The surface covered by the binder took in a pair of short strands, a glycine-rich loop, part of a helix and the C-terminal strand of the target, a CPCC family cysteine-rich protein from Bacillota.

Target sequence: MTIERSFCPCCGYPTLSKRIDPQMSEWDICVLCNWEDDGQDDSFADVVRGGPNGIYSLTQARENFKKYLVMYYPDNDTRIMPGNWPGELEAKQLLVKCFEELRATDDEPTKQSLWQEVLKLEDKLDNITSEKIREYEARIKDKATAPKLCRLYE

Starting minibinder, 90 residues: MIRIEDVEPLDFGSGVYAIFEAEVDGRRYKYLVHRMHDPDGEDYYHLRRFEDGDSFWGRKRKGEVASIPASEVESLDDLDLALYIVRLFA

Predicted starting complex, target first:
Amino acid sequence: MTIERSFCPCCGYPTLSKRIDPQMSEWDICVLCNWEDDGQDDSFADVVRGGPNGIYSLTQARENFKKYLVMYYPDNDTRIMPGNWPGELEAKQLLVKCFEELRATDDEPTKQSLWQEVLKLEDKLDNITSEKIREYEARIKDKATAPKLCRLYE
Amino acid sequence: MIRIEDVEPLDFGSGVYAIFEAEVDGRRYKYLVHRMHDPDGEDYYHLRRFEDGDSFWGRKRKGEVASIPASEVESLDDLDLALYIVRLFA
Repeated sequence: MTIERSFCPCCGYPTLSKRIDPQMSEWDICVLCNWEDDGQDDSFADVVRGGPNGIYSLTQARENFKKYLVMYYPDNDTRIMPGNWPGELEAKQLLVKCFEELRATDDEPTKQSLWQEVLKLEDKLDNITSEKIREYEARIKDKATAPKLCRLYE
Repeated sequence: MIRIEDVEPLDFGSGVYAIFEAEVDGRRYKYLVHRMHDPDGEDYYHLRRFEDGDSFWGRKRKGEVASIPASEVESLDDLDLALYIVRLFA
């Protein structure tokens, strides 16, 4: 069995799509740790690049993942919604366990079974993320009263 | 015809990201703008244009991407920069 994925630089697990160009990140967001793959790697891991990963260097994100299973401090929301929703933390813990067991086995039927469990857990996390996105977008829409910069150009 | 709309005030230099919407010839698009700092110190904007109906915050990133060195647009105020970005994708 061959896994057609890229490894997330923050959590170290194969949660990212395989790169189209091996030299260019796709800016996908890791379903496990929420790191956005903006191309940061070990060579400049201590740098805070800004952008989608906010105030976090890769080094800090890795430390946070070890403690909290996310790239950010739990009280310091950097994206759409803070904290874990019901079942989210358990799904992340099981997913980590599946990835670790996958590394430890050479038995192909076991690898296939573990990979199917990985896919199920990722789907669960994706569904939770979709609900978070829907709630966040609804909250932003409710704050809007009228467009503040409405301009017409030729 | 380009019509630029923003639900929040534009602030391309303030932080993690900026978002705005535009209608270009009757079609609606959403734009996500990140200001990035490279180790060599030269800032650039990483840009993504989403079509209407695409997930704005989805984990699998969609839409067209572009980038511009911040120095090329440093003299533009936020509205002029938004227009520049809309035209860049046109």

At the outset, the binder's first strand paired with target R151 and Y153, its third strand and the following loop lay along target R49 to P52, and another loop reached target D28 and I29. All structures and outcomes here were computed, and none was measured by experiment.

R3L/D6Y/M36Q/F56Y appeared to lower predicted affinity relative to the starting design. In the binder's third strand, M36 had rested against target W27 and P52. Glutamine gave up both while forming a hydrogen bond to target D38, and binder D38 and Y44 lost their bonds to target R49. A new hydrogen bond from binder Y56 to target E137 apparently did not compensate, and the starting design stayed.

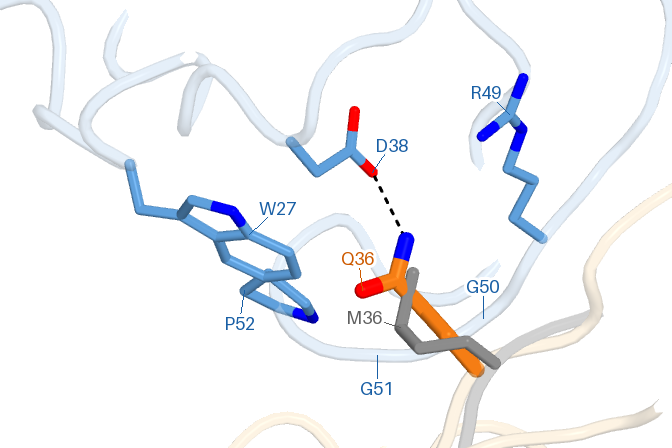
M36Q beside target W27, D38 and R49 to P52, with the old side chain gray, the new one orange and target residues blue. Dashes in these pictures mark polar contacts in a single prediction; a bond that most other predictions lack is treated as absent in the text.

H34Y/L83F, placed in the starting design, was predicted to favor binding. Tyrosine in the third strand kept the histidine's contacts with target G51 and P52, reached target W27 and hydrogen-bonded to target E36. A longer aromatic side chain tipped with a hydroxyl plausibly suited this mix of ring and acid. In the binder's helix, F83 lay against target R151, where leucine had touched Y153. Neither swap was tested alone, and the pair became the current lead.

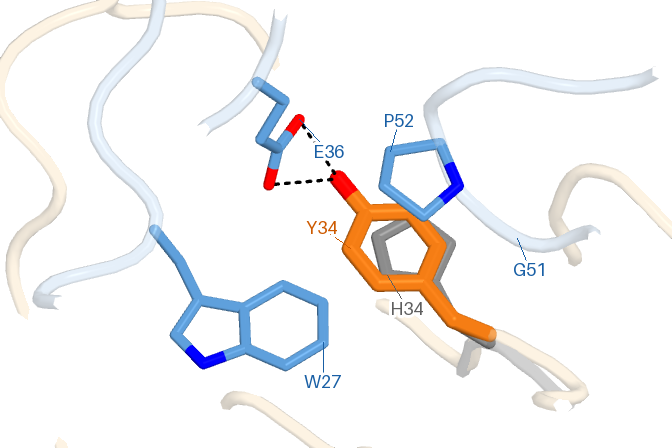
H34Y with target W27, E36, G51 and P52.

The modelled interface after D6R/P39Q/K60E/L79Q was much less stable. Binder Q39 kept the proline's partners, but Q79 no longer leaned on target L149, and E60 put an acid near target D28, a possible source of repulsion. The binder also shifted, parting its Y34 from target W27. The variant was dropped.

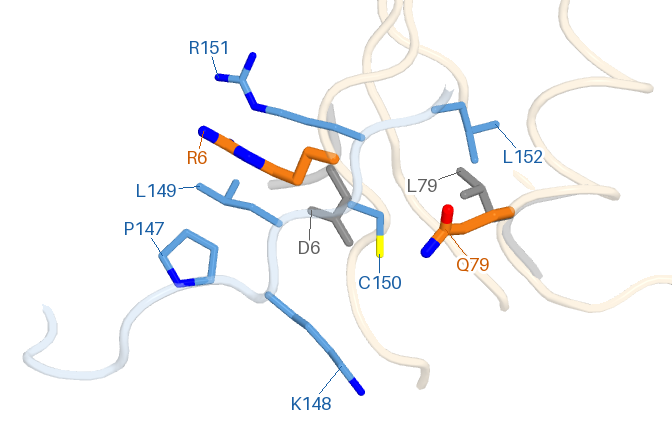
D6R and L79Q near target P147 to L152, with the old binder laid onto the new pose.

L10V/G58S seemed to hurt predicted binding and was also set aside. Neither loop position had made much contact, yet the binder moved, separating its Y17 from target Y136 and its Y34 from target W27. Glycine may have allowed a loop shape that serine did not, though the local contacts offered no clear explanation.

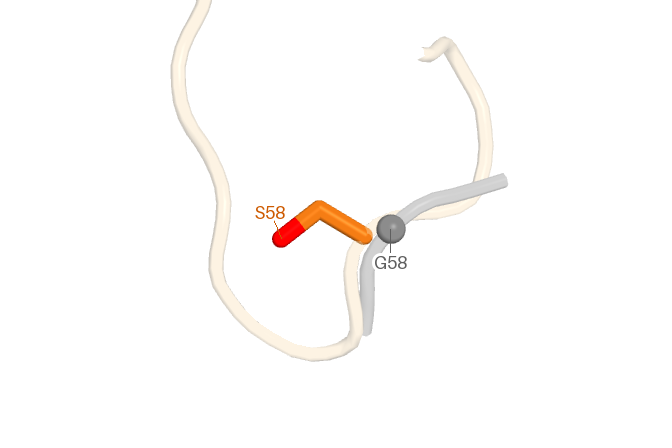
G58S, with no target residue near enough to be drawn.

S14D/V16T/K60H/L79E appeared to raise predicted affinity. In a binder loop, threonine added a hydroxyl to a valine-sized side chain, hydrogen-bonding to the backbone of target G51 and touching G50. Binder H60 hydrogen-bonded to target S17 and D28, which lysine had only grazed in the current lead. In the helix, E79 kept the leucine's contact with target L149 and added a salt bridge to R151. Binder D14 found no steady partner. The gain may have come from any of these well-matched polar groups, and all four swaps joined the current lead.

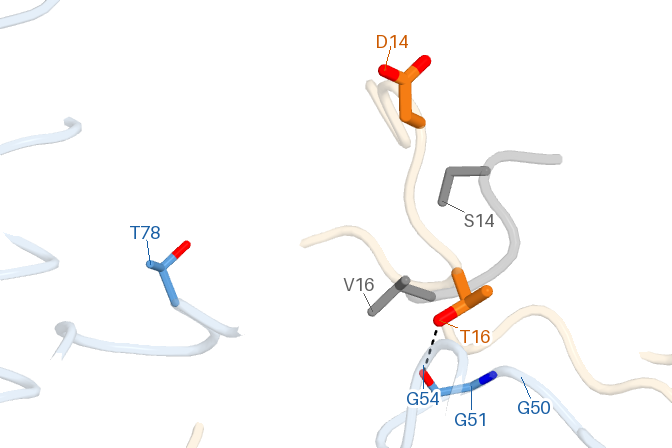
V16T and S14D near target G50, G51, G54 and T78.

I2A/I19F, placed in the current lead, made little difference to computed binding and was not kept. Alanine in the first strand lost both the side-chain contact and the backbone bond with target Y153, while binder position 19 exchanged target Y136 for I140. The tip of the strand may have been dispensable, unless the phenylalanine offset its loss.

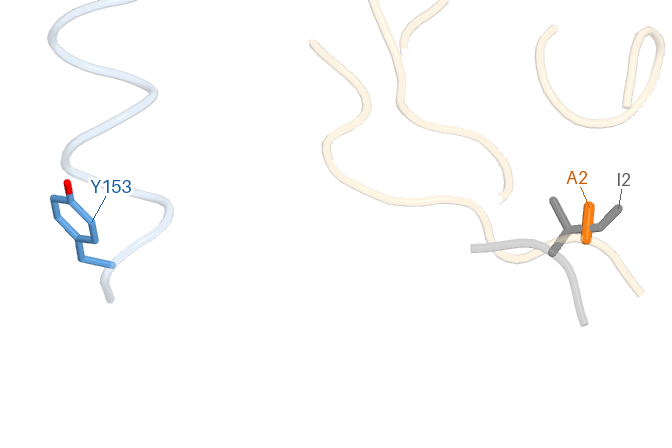
I2A beside target Y153.

The modelled interface after P9Y/H37E was about as stable as before, so the current lead stood. Binder position 37 held target R49 through its backbone, which glutamate could do as well as histidine, and no salt bridge appeared. Binder Y9 gave up the proline's contact with target A146 at no evident net cost.

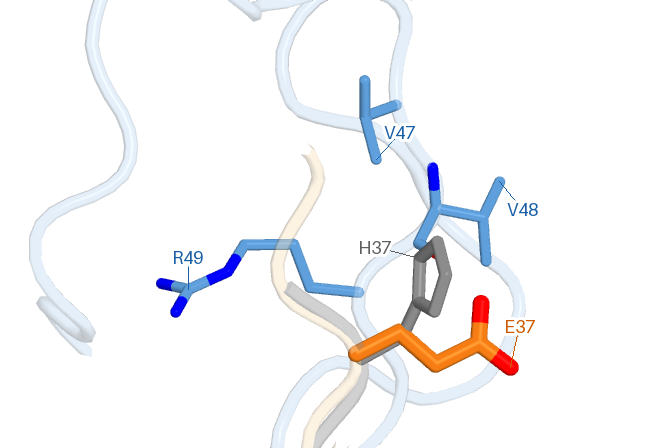
H37E alongside target V47, V48 and R49.

I19F/R28E/F56Q/R59E hurt predicted binding badly and was discarded. From its loop, binder R59 had formed salt bridges with target E122 and D126, lain against I29 and V31, and hydrogen-bonded to the backbones of T15 and I29. Glutamate kept none of this, as might be expected of an acid facing acids. Binder F19 also lost target Y136, so the charge reversal may not have acted alone.

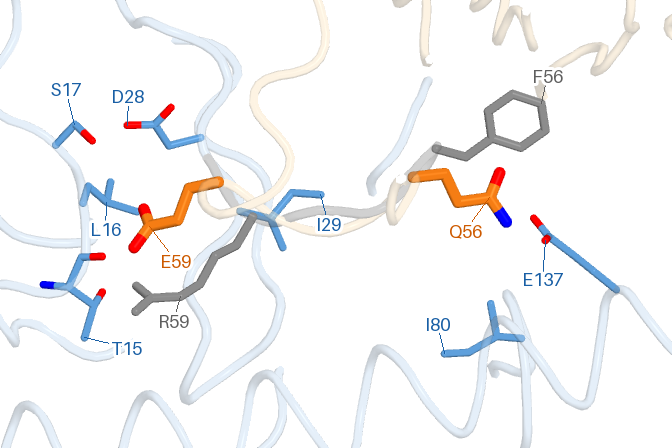
R59E and F56Q near target T15 to S17, D28, I29, I80 and E137.

Y17I/R61I appeared to leave predicted affinity far lower. Binder R61 had stretched across target W27, D28 and I29 and formed a salt bridge with E36. Isoleucine, short and uncharged, retained only W27. In the second strand, binder I17 lost the tyrosine's contact with target R79. The binder shifted and its first strand lost backbone bonds to the target, and the current lead remained.

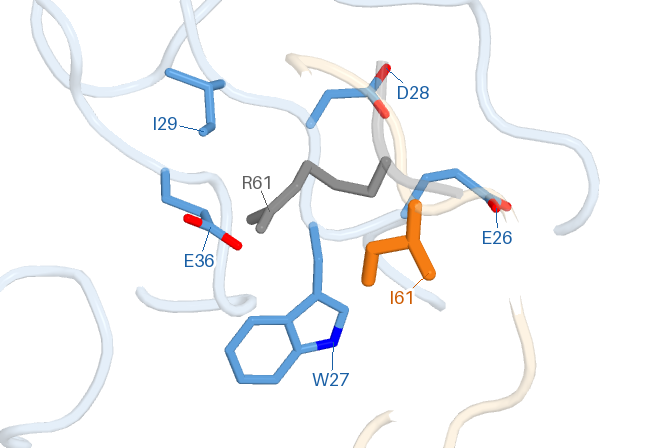
R61I with target E26 to I29 and E36.

H46V/R87V was strongly unfavorable to computed binding and went no further. Valine in the fourth strand still touched target W27, but binder M36 came away from target W27 and R49. In the helix, binder V87 no longer reached target Y153. The histidine may have helped organize the packing around the tryptophan, although the two swaps were not separated.

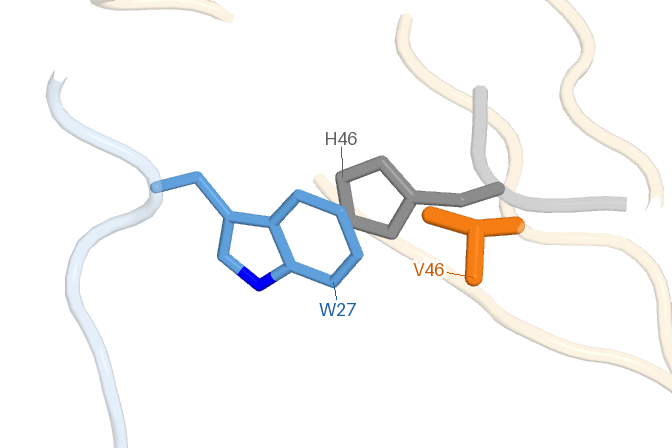
H46V against target W27.

The modelled interface after I2T/T16N/R35K/S55P was less stable, and the variant was rejected. Binder T2 and K35 preserved their backbone bonds, but N16 lost the threonine's hydrogen bond to target G51 and its contact with G54. Proline may also have reshaped the loop that follows it, since binder R59 left target I29 and binder H60 left target S17.

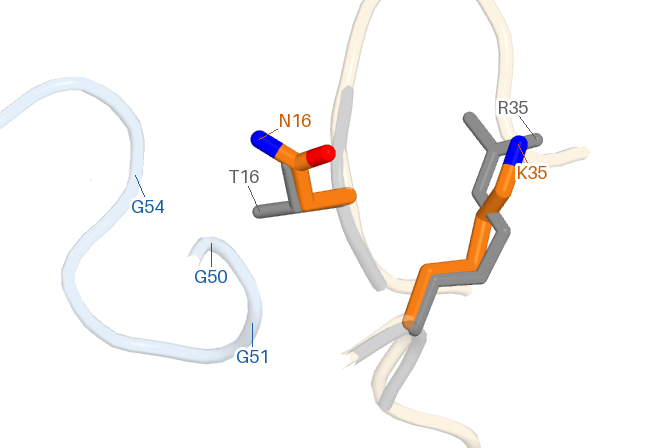
T16N and R35K by target G50, G51 and G54.

I4Y/E5I/Y17D/R61M seemed very harmful to predicted binding and was not adopted. Binder positions 4 and 5 lost their hold on the target's C-terminal strand, including a backbone bond to R151, and binder D17 lost target R79. Methionine at binder position 61 touched only target I29. Like isoleucine earlier, it could not pair with target E36, though both swaps had come with a change at binder Y17.

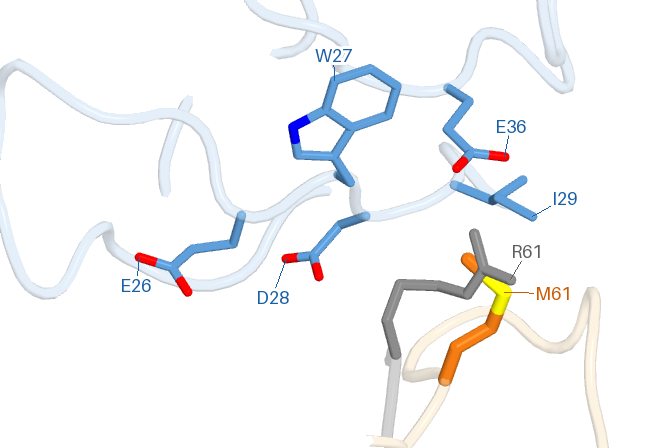
R61M with target E26 to I29 and E36.

E5N/M36S/S55L/F56Y appeared to reduce predicted affinity sharply, leaving the current lead in place. Serine was probably too small to fill the space that binder M36 had occupied among target W27, D38 and R49, and binder Y44 lost its hydrogen bond to that arginine. Binder N5 loosened from target C150. New contacts with the target's helix, from binder L55 to S130 and I133 and from binder Y56 to E137, did not rescue the variant.

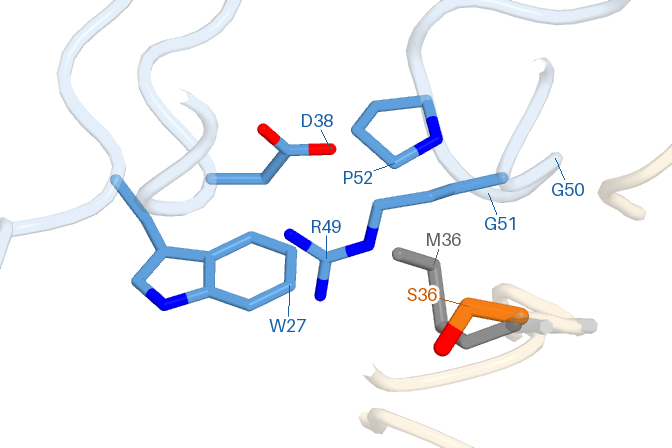
M36S among target W27, D38 and R49 to P52.

R3T/M36D, placed in the current lead, was predicted to weaken binding greatly and was dropped. Binder D36 gained a salt bridge to target R49 but lost W27 and D38, and binder H37 and Y44 each lost a hydrogen bond to R49. Binder T3 kept target L152 but not C150. Glutamine, serine and aspartate had all failed to keep methionine's contact with the tryptophan, suggesting that this spot suited a long nonpolar side chain.

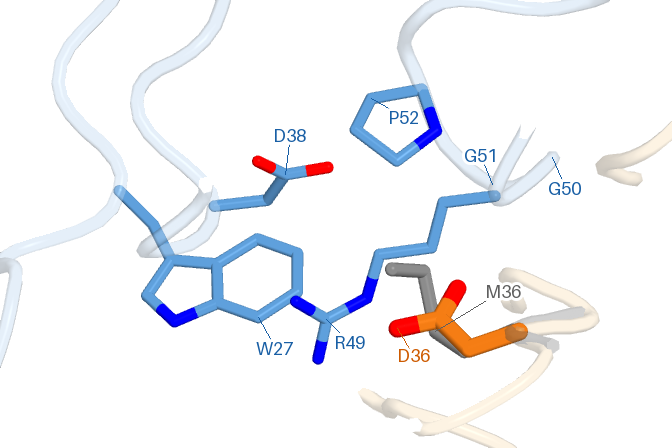
M36D among target W27, D38 and R49 to P52.

The modelled interface after V7L/K30Y was roughly as stable as before, and the swaps were not carried forward. Binder L7 settled against target L149 and bonded to its backbone, while binder Y30 gave up the lysine's salt bridge with target E137. Gain and loss may have cancelled.

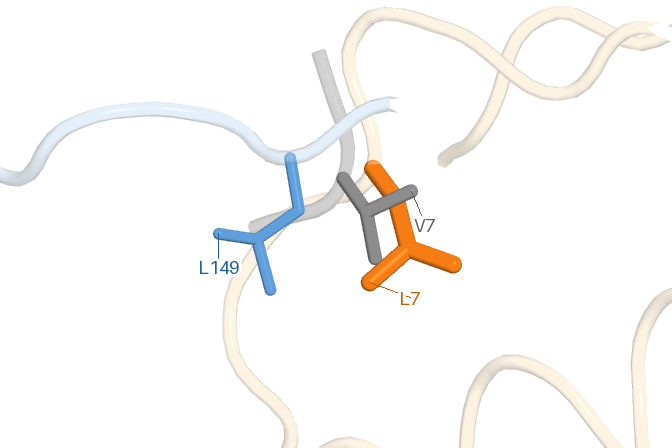
V7L beside target L149.

D6S/R59K seemed to hurt predicted binding and was not kept. Binder S6 retained the backbone bond to target L149 but left K148. Binder K59 kept the salt bridge to target E122, yet lost D126, I29 and V31 and sat near the like charge of target R5. Positive charge alone apparently could not replace arginine's broad, multiply bonding head.

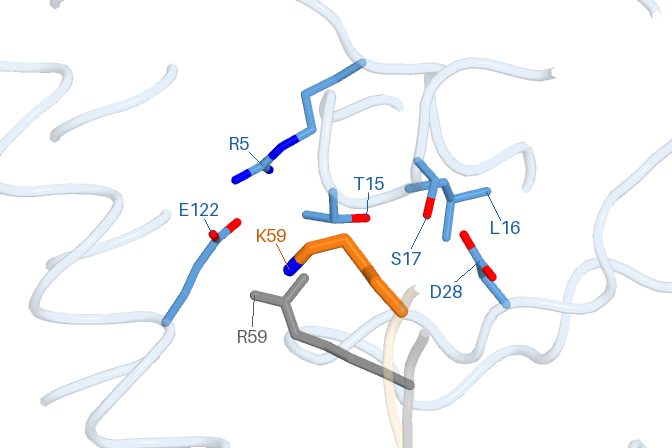
R59K near target R5, T15 to S17, D28 and E122, with the old binder laid onto the new pose.

The best design overall combined H34Y/L83F with S14D/V16T/K60H/L79E. It was predicted to bind far better than the starting design, with a confidently modelled interface.

Final sequence: MIRIEDVEPLDFGDGTYAIFEAEVDGRRYKYLVYRMHDPDGEDYYHLRRFEDGDSFWGRHRKGEVASIPASEVESLDDEDLAFYIVRLFA

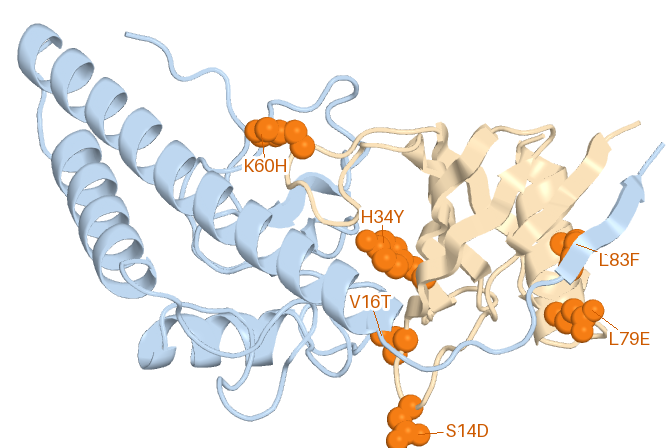
The final complex, with the target pale blue, the binder pale orange and the side chains that differ from the start as orange spheres.

Because swaps always came in groups, what this target wants remains an inference for any single position. Around target W27 and the glycine-rich loop, the predictions favored tyrosine at binder position 34, methionine at 36, histidine at 46 and a small hydroxyl-bearing threonine at 16. Facing the target's acidic residues, they favored arginine at binder positions 59 and 61, with a hydrogen-bonding histidine at 60. Along the target's C-terminal strand, they favored intact backbone pairing through binder I4 and D6, backed by glutamate at 79 and phenylalanine at 83 against target L149 and R151, and arginine at 87 against target Y153. Binder positions 2, 9 and 37 looked more forgiving. The predictions argued against polar replacements at binder position 36, acids at 59 or 60, uncharged residues at 61, and giving up established packing for an isolated hydrogen bond or salt bridge.